# Single-residue variants of a minibinder against FlgD

The target was the flagellin biosynthesis protein FlgD from Bacteroidota.

Target sequence: MKLLGKIVALLGICFITQAHSPLAIGNTSSSINTPPVTYKCLIQMMNYTGERAYVVVSLVDPNGDYVKTLYVQGDDKEWFPDLKNWWSFSNGSSESIDAITGATIGNGQRNIISLSFDQSQVDSGYTIRFESAVENQEYYAIDAEVAIESATIRNTVNGKGYIRHIRMMPN

Starting minibinder (81 residues): MEEWEEVLVEVPDDLTNEELAMDMALIFAALVLGFNGNSIIFDLEVAKRDDEYIVFKPKDPKSKYEIAFRKSDKKFFYRKV

Predicted complex (target, then binder):
């Protein structure tokens, strides 16, 4: 089968917002925020046997320390302690995760989430950590990690546990 | 039915099978639809395939689009249906 169609330029992957302006003389200090870097993140689950998975997505600094939660796939917080290392961080922090919490992800399913982080965190040794847990099964403290490196962030990253692979694409 | 339009994005070199092509098709559908939420699941299925193309469509019949993958040069195309 051949698809015969017109080719029209549709630029759908790069979004650059220039938010930086020179300061006006003698007025006020100006705080210019660089717009966040955004990606679509596909999570493809293994076809494992068991209950639907809880997956947490975290920003991790170059020292291996949690910076913040990026997304939680699982909205029943009774099960959050099963994501042990993440829960130790999140439960002891002042972050709010209500707006970044969604439904669990089933075996074999795909989910697309939007992730945002600072421009300064690109190519600076930061990673995105994926932790996963399934009721009455093993917890994976690092199911996958994706380096926030402009040269490699779009490469497929294979998971070690309930995650088959991760893909990232810039908005 | 609109005409096919090429999705002009950098495509990873690792599109070695239909599953990986479907993953990319799903991401491109999310980009074209302007998805800006924290989570959305858009399941796709194969609508057609031949030696040159794989055409994906959403499983949800209320969603009216298709994504085509051309195997020879690993390009993607989008249309409303």
């Amino acid at each position: 089968m051949k698809l015969l169609g017109k080719i029209v330029a549709l630029l759908g992957i790069c979004f650059i917002t220039q938010a930086h302006s020179p300061l006006a003389i003698g007025n006020t200090s100006s705080s210019i925020n660089t717009p966040p870097v955004t990606y679509k993140c596909l999570i493809q689950m293994m076809n494992y046997t068991g209950e639907r998975a809880y997956v947490v997505v975290s920003l991790v600094d170059p020292n291996g320390d949690y910076v913040k939660t990026l997304y939680v796939q699982g909205d029943d917080k009774e099960w959050f302690p099963d994501l042990k290392n993440w829960w130790s961080f999140s439960n002891g922090s002042s972050e709010s995760i209500d707006a970044i919490t969604g439904a669990t992800i089933g075996n074999g399913q795909r989910n697309i989430i939007s992730l945002s982080f600072d421009q300064s965190q690109v190519d600076s040794g930061y990673t995105i950590r994926f932790e996963s847990a399934v009721e009455n099964q093993e917890y994976y403290a690092i199911d996958a990690e994706v380096a926030i490196e402009s040269a490699t962030i779009r490469n497929t990253v294979n998971g070690k546990g309930y995650i088959r692979h991760i893909r990232m694409m810039p908005n | 039915m609109e005409e096919w339009e090429e999705v002009l994005v950098e495509v990873p070199d690792d599109l070695t099978n239909e599953e990986l092509a479907m993953d990319m098709a799903l991401i491109f559908a999310a980009l074209v639809l302007g998805f800006n939420g924290n989570s959305i699941i858009f399941d796709l299925e194969v609508a057609k395939r031949d030696d040159e193309y794989i055409v994906f469509k959403p499983k949800d019949p209320k969603s009216k689009y298709e994504i085509a993958f051309r195997k020879s040069d690993k390009k993607f195309f989008y249309r409303k249906v």

All structures and binding effects described here were computed, and none was measured experimentally.

## 1. Mutant F42I

Introducing F42I into the starting design was predicted to leave binding intact. In the binder's first strand, F42 had no stable contact with FlgD, and isoleucine only grazed target I112. Contacts shifted elsewhere, with binder N38 gaining a backbone hydrogen bond to target S114 and binder D23 losing its salt bridge to target R110. The starting design remained the current lead.

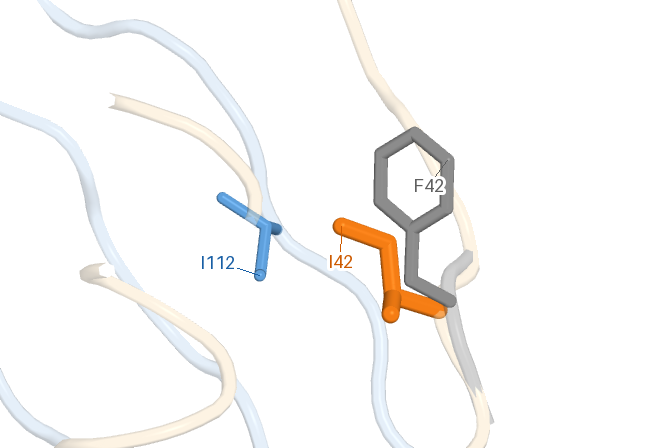
Binder replacement F42I beside target I112, with the old side chain in gray, the new one in orange and the target in blue. Only one of the repeated predictions is pictured each time, with dashes for its possible hydrogen bonds; only those that persist from model to model count as bonds in the text.

## 2. Mutant L20V

Swapping in L20V gave an equally good predicted binder and was not carried forward. L20, in the binder's first helix, lay at the edge of target H165 and R167. Valine packed against R167, and binder D23 traded its salt bridge with target R110 for one with R167. Binder M24 lost its packing on that same arginine, so gains and losses may have cancelled.

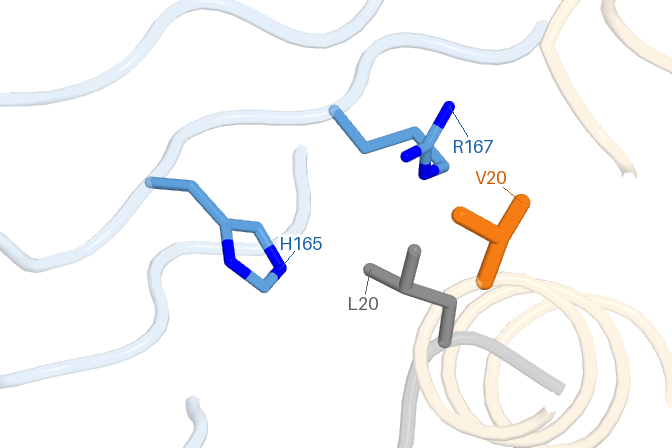
Binder replacement L20V with target H165 and R167.

## 3. Mutant L20E

With L20E, the predicted affinity of the current lead was retained, and the lead was unchanged. Although glutamate could in principle pair with target R167, it made only marginal contact, much as leucine had. Together with L20V, this suggested that the starting design depended little on this side chain.

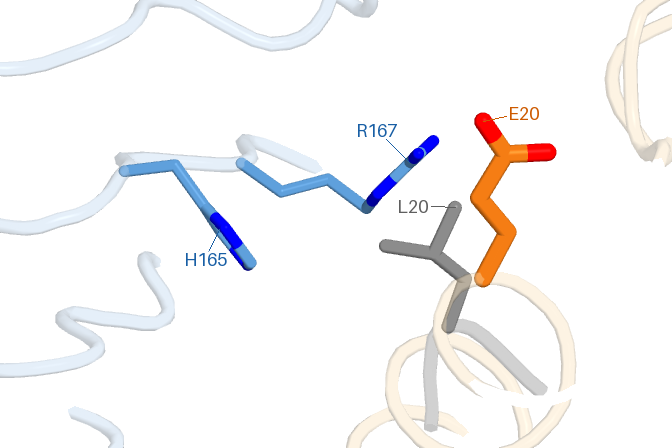
Binder replacement L20E with target H165 and R167.

## 4. Mutant M22Y

Versus the current lead, M22Y was predicted to bind equally well and was not kept. The helical methionine only brushed target R110, whereas tyrosine packed against it and formed a hydrogen bond. The salt bridge to R110 passed from binder D23 to D43, and binder L26 lost its packing on target L42, which may have offset the new contacts.

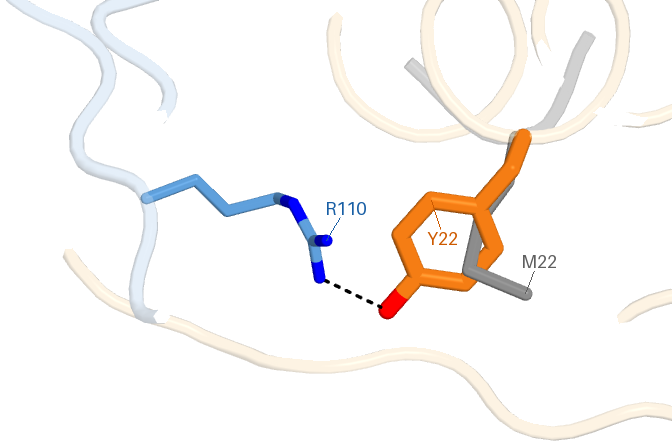
Binder replacement M22Y beside target R110.

## 5. Mutant L15E

Introducing L15E left modelled binding intact, and the lead stayed the same. The loop leucine had lightly touched target R167, but glutamate found no lasting partner, and the pose shifted. Binder D14 lost its bonds to target T156 and R167, while binder L20 and D23 picked up contacts with R167, possibly in compensation.

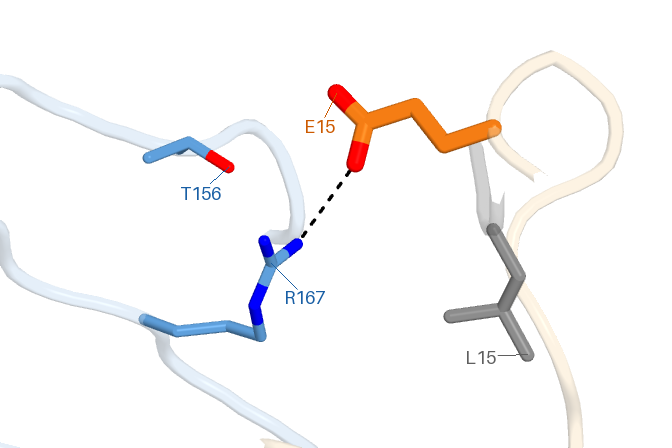
Binder replacement L15E with target T156 and R167, the old binder superposed on the new pose.

## 6. Mutant E10L

Swapping in E10L gave a weaker predicted binder and was rejected. Binder loop residue E10 had packed against target R154 and formed a salt bridge with it. Leucine cannot supply that charge pairing, a plausible reason for the decline. The mutant could not be placed reliably on the target, however, so its contacts remained uncertain.

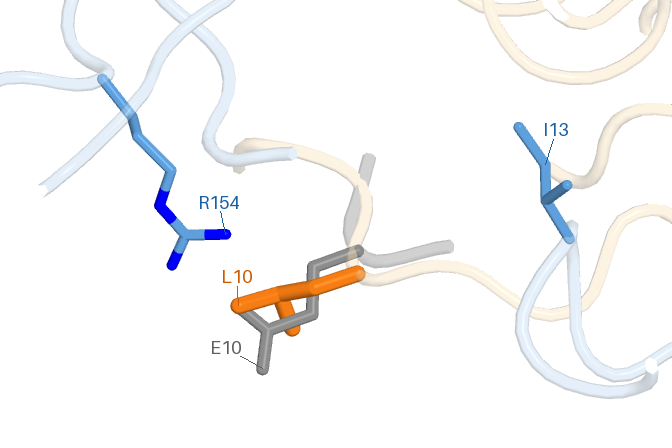
Binder replacement E10L with target I13 and R154.

## 7. Mutant L8D

With L8D, computed affinity stayed near that of the current lead, which was kept. Binder loop residue L8 had rested on target A9 and L10, in the hydrophobic N-terminal segment, whereas aspartate made no persistent contact. Either that packing mattered little, or new bonds from binder N38 to target S114 and binder D43 to target R110 made up for it.

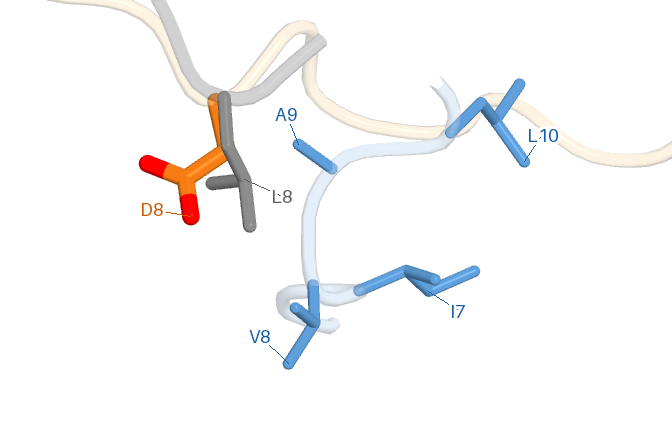
Binder replacement L8D with target I7, V8, A9 and L10.

## 8. Mutant N38P

Versus the current lead, N38P was expected to bind equally well and was not adopted. Asparagine in this binder loop had packed against target Y71, while proline instead made a backbone hydrogen bond with target S114. Proline lacks an amide hydrogen but can still accept a bond through its carbonyl, and the exchange appeared roughly even.

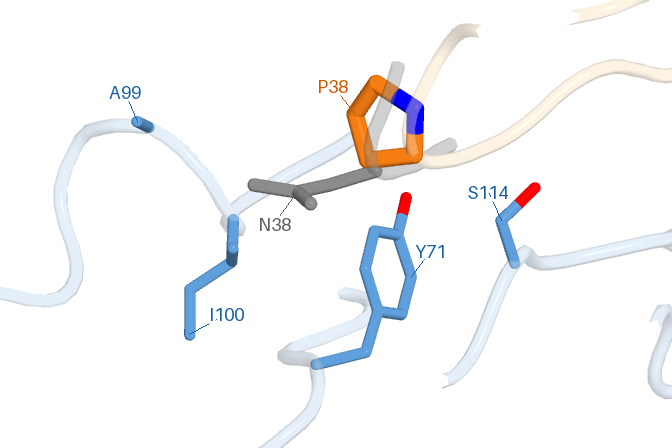
Binder replacement N38P with target Y71, A99, I100 and S114.

## 9. Mutant L8M

Introducing L8M was predicted to preserve binding, leaving the lead unchanged. Despite being hydrophobic, methionine did not maintain the leucine's contacts with target A9 and L10. The bonds gained with L8D reappeared, and binder I40 packed against target I112. Similar results for such different side chains suggested a permissive position.

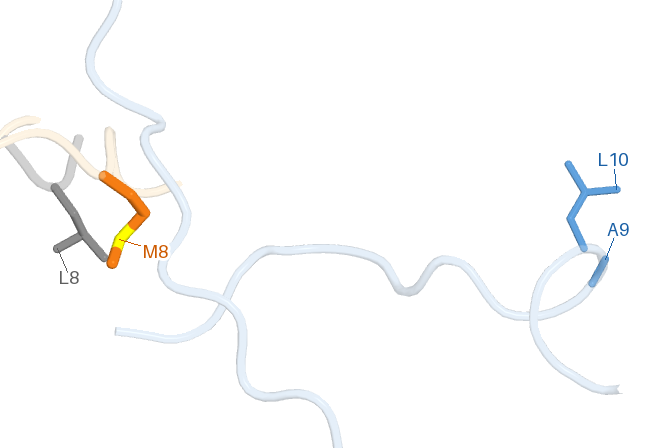
Binder replacement L8M with target A9 and L10.

## 10. Mutant L31D

Swapping in L31D produced an equally good binder in the model and was not carried forward. The helical leucine had lain against target K40 and N171. Aspartate kept only the K40 contact and added a salt bridge to it. Binder M24 and I27 lost packing on target R167 and L42, respectively, perhaps cancelling any benefit from the charge pair.

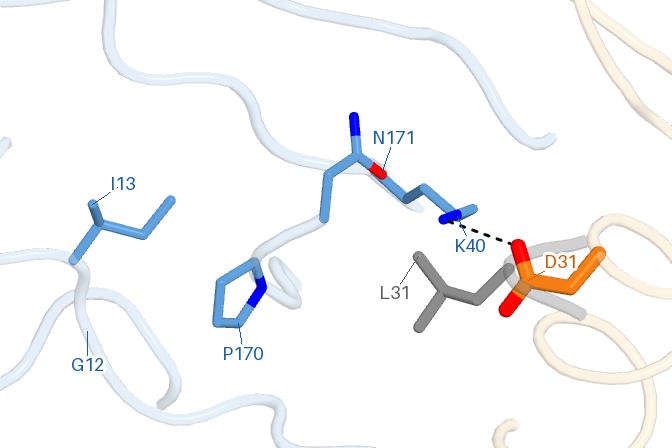
Binder replacement L31D with target G12, I13, K40, P170 and N171.

## 11. Mutant N38T

With N38T, predicted affinity was retained, and the starting design remained the lead. Threonine preserved the asparagine's packing on target Y71, reached target I100 and formed hydrogen bonds with the backbone of target A99 and S114. These added contacts brought no clear advantage over asparagine, for reasons the structure did not reveal.

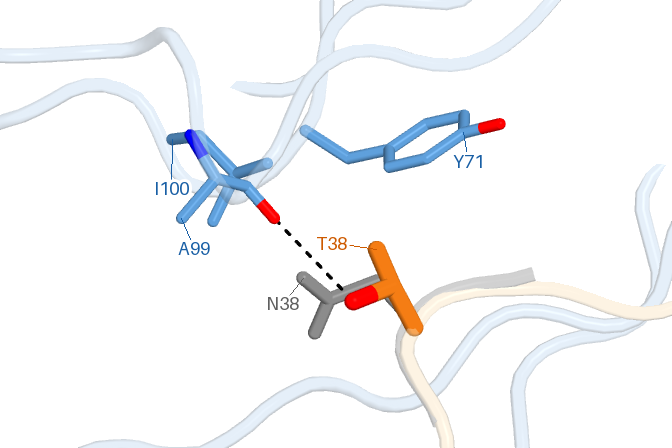
Binder replacement N38T with target Y71, A99 and I100.

## 12. Mutant L15V

Versus the current lead, L15V was predicted to bind better, and it became the new lead. Leucine and valine both only skimmed target R167, so direct contacts did not explain the gain. Binder E19 gained packing on target H165 and binder N38 a backbone bond to target S114, but both had also appeared in neutral mutants. The smaller, β-branched residue may have acted indirectly through the conformation of its loop.

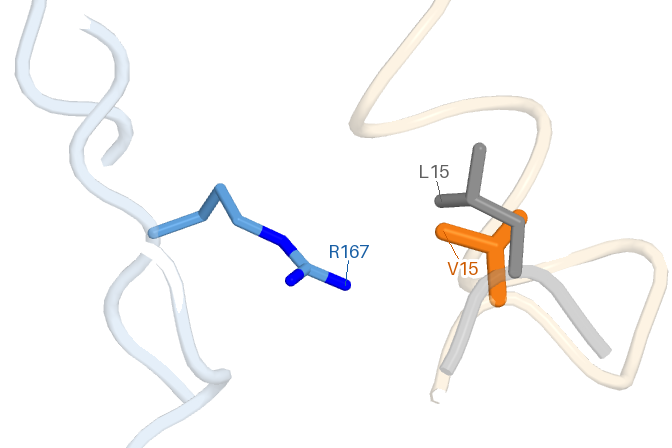
Binder replacement L15V beside target R167.

## 13. Mutant L8E

Introducing L8E into the L15V lead left predicted binding intact, and the replacement was not kept. In this background, binder L8 had only fleeting contact with target L10 and L11, and glutamate had no steady partner. Hydrogen bonds to target S114 and Y71 were lost elsewhere, while binder F42 gained packing on target I112. Position 8 again appeared indifferent to side-chain chemistry.

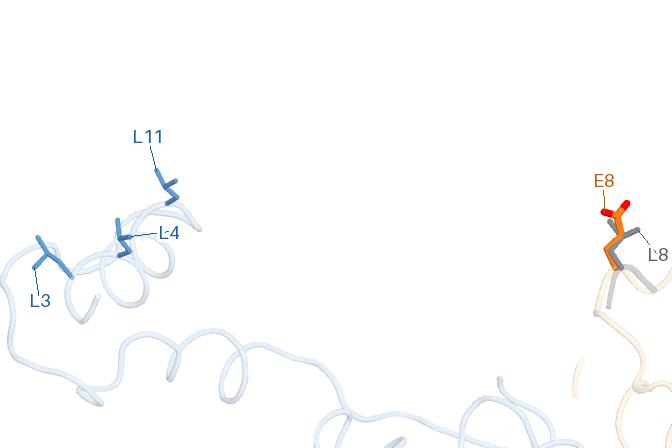
Binder replacement L8E with target L3, L4 and L11.

## 14. Mutant D43P

Swapping in D43P gave an equally good predicted binder, and the L15V lead stood. Proline removed the salt bridge between this strand position and target R110, and binder I40 lost a backbone hydrogen bond to target N111. Binder L26 gained packing on target I112. The salt bridge thus seemed dispensable, and even a residue that often disrupts strands was tolerated.

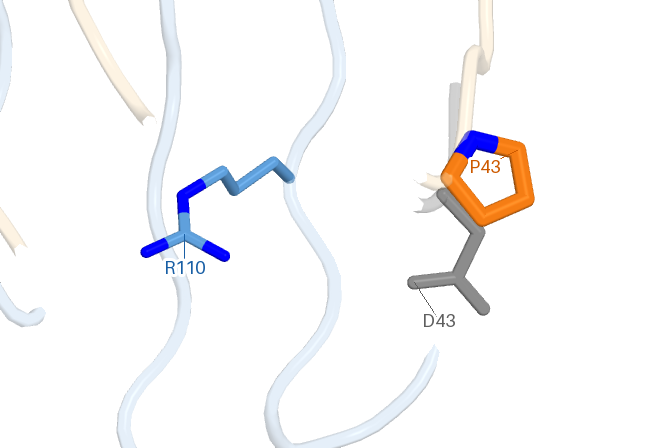
Binder replacement D43P beside target R110.

## 15. Mutant K48E

With K48E, modelled affinity was about that of the current lead, which was kept. The strand lysine had no consistent contact with FlgD, and glutamate barely reached target L3. Binder S39 lost a hydrogen bond to target Y71 at no evident cost. The charge reversal was probably too peripheral to matter.

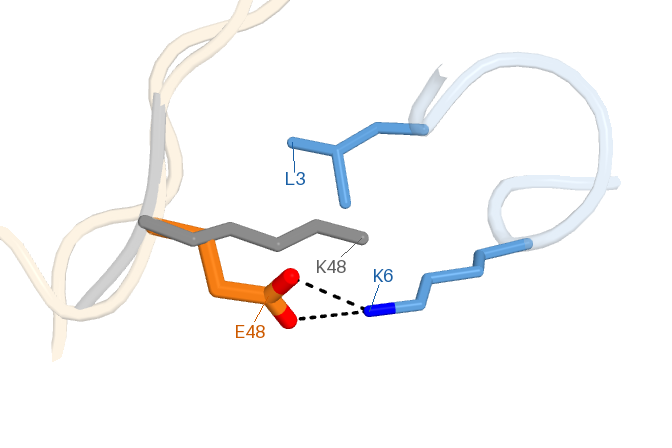
Binder replacement K48E with target L3 and K6, the old binder superposed on the new pose.

## 16. Mutant P12W

Versus the current lead, P12W was predicted to bind worse and was rejected. The loop proline had sat against target R154 and M169. Tryptophan kept both contacts, added target R167 and hydrogen-bonded to the backbone of target M168, but the pose shifted. Binder D14 lost its bond to the backbone of target T156, and binder M24 and L26 lost packing on target R167 and L42, respectively. Accommodating the bulky ring, or losing proline's rigidity, may have cost more than the local contacts returned.

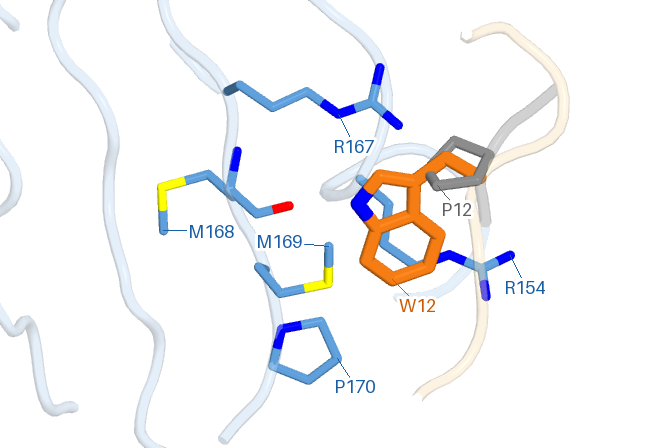
Binder replacement P12W with target R154, R167, M168, M169 and P170, the old binder superposed on the new pose.

## 17. Mutant L26T

Introducing L26T was predicted to raise binding greatly, making L15V/L26T the current lead. The helical leucine had packed against target L42 and R110, and threonine kept both while adding target I112. Nearby, binder E19 gained a hydrogen bond to target Q44, and binder L20 settled against target T156 and H165. Threonine itself made no hydrogen bond to the target, which suggested that its smaller size let the helix seat more closely.

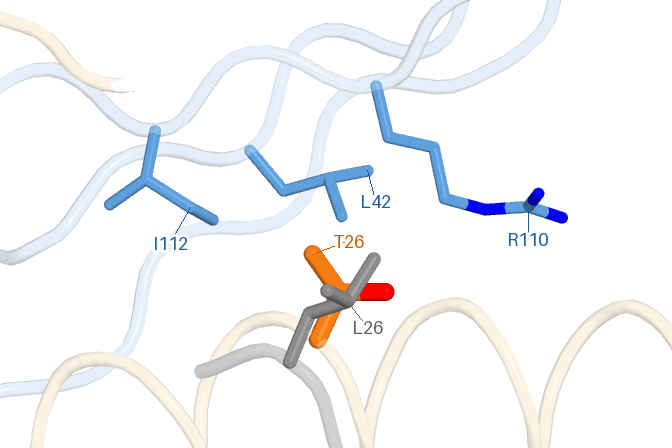
Binder replacement L26T with target L42, R110 and I112.

## 18. Mutant I41V

Swapping in I41V gave a stronger predicted binder and was carried forward. The strand isoleucine had packed against polar target residues Q109 and N111, whereas valine, one carbon smaller, met target I105. This hydrophobic pairing may have been a better match, outweighing the loss of a hydrogen bond from binder S39 to target N111 and of packing between binder F42 and target I112.

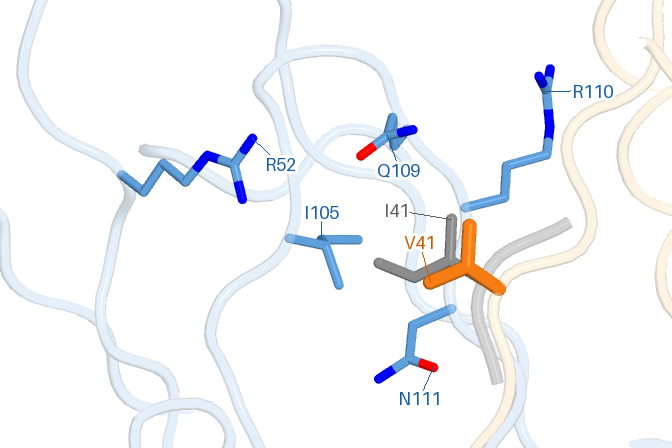
Binder replacement I41V with target R52, I105, Q109, R110 and N111.

## Final design and interface preferences

The best design was L15V/L26T/I41V. It was predicted to bind far better than the starting design, and its interface was modelled with confidence.

Final sequence: MEEWEEVLVEVPDDVTNEELAMDMATIFAALVLGFNGNSIVFDLEVAKRDDEYIVFKPKDPKSKYEIAFRKSDKKFFYRKV

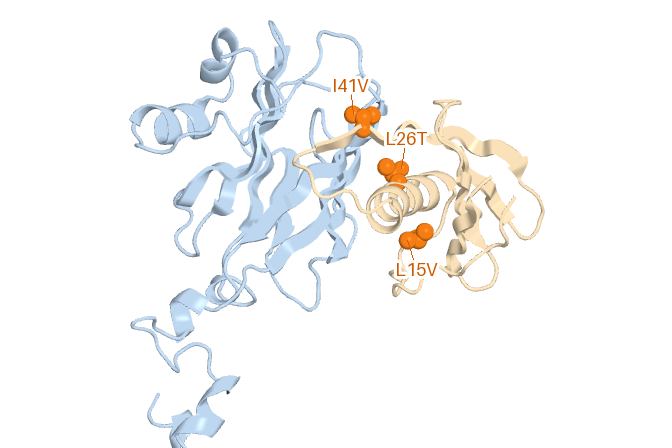
The final complex, with the target in pale blue, the binder in pale orange and the side chains of L15V/L26T/I41V as orange spheres.

The predictions favored a helix laid across the target's strands, combining hydrophobic packing with acidic side chains for its arginines. Binder M24, T26, I27 and A30 together covered target L42, I112 and M169, while binder E19 and D23 paired with target R164 and R110, respectively. In the preceding loop, binder E10 and D14 formed salt bridges with target R154 and R167, and binder P12 rested on target M169. Binder N38 and I40 added backbone pairing with target S114 and I112. Several of these positions were never varied, so their roles were inferred from contacts alone.

Each predicted gain came from a smaller, β-branched side chain: threonine at binder position 26 above all, and valine at 15 and 41. The predictions argued against replacing the acidic E10 with a hydrophobic residue or the compact P12 with a bulky aromatic one. The replacements tried at binder positions 8, 20, 22, 31, 38, 42, 43 and 48 made little difference, even when they added a hydrogen bond or salt bridge. Overall, the models appeared to favor compact side chains that let the helix and strand fit the target, with the acidic residue at position 10 preserved.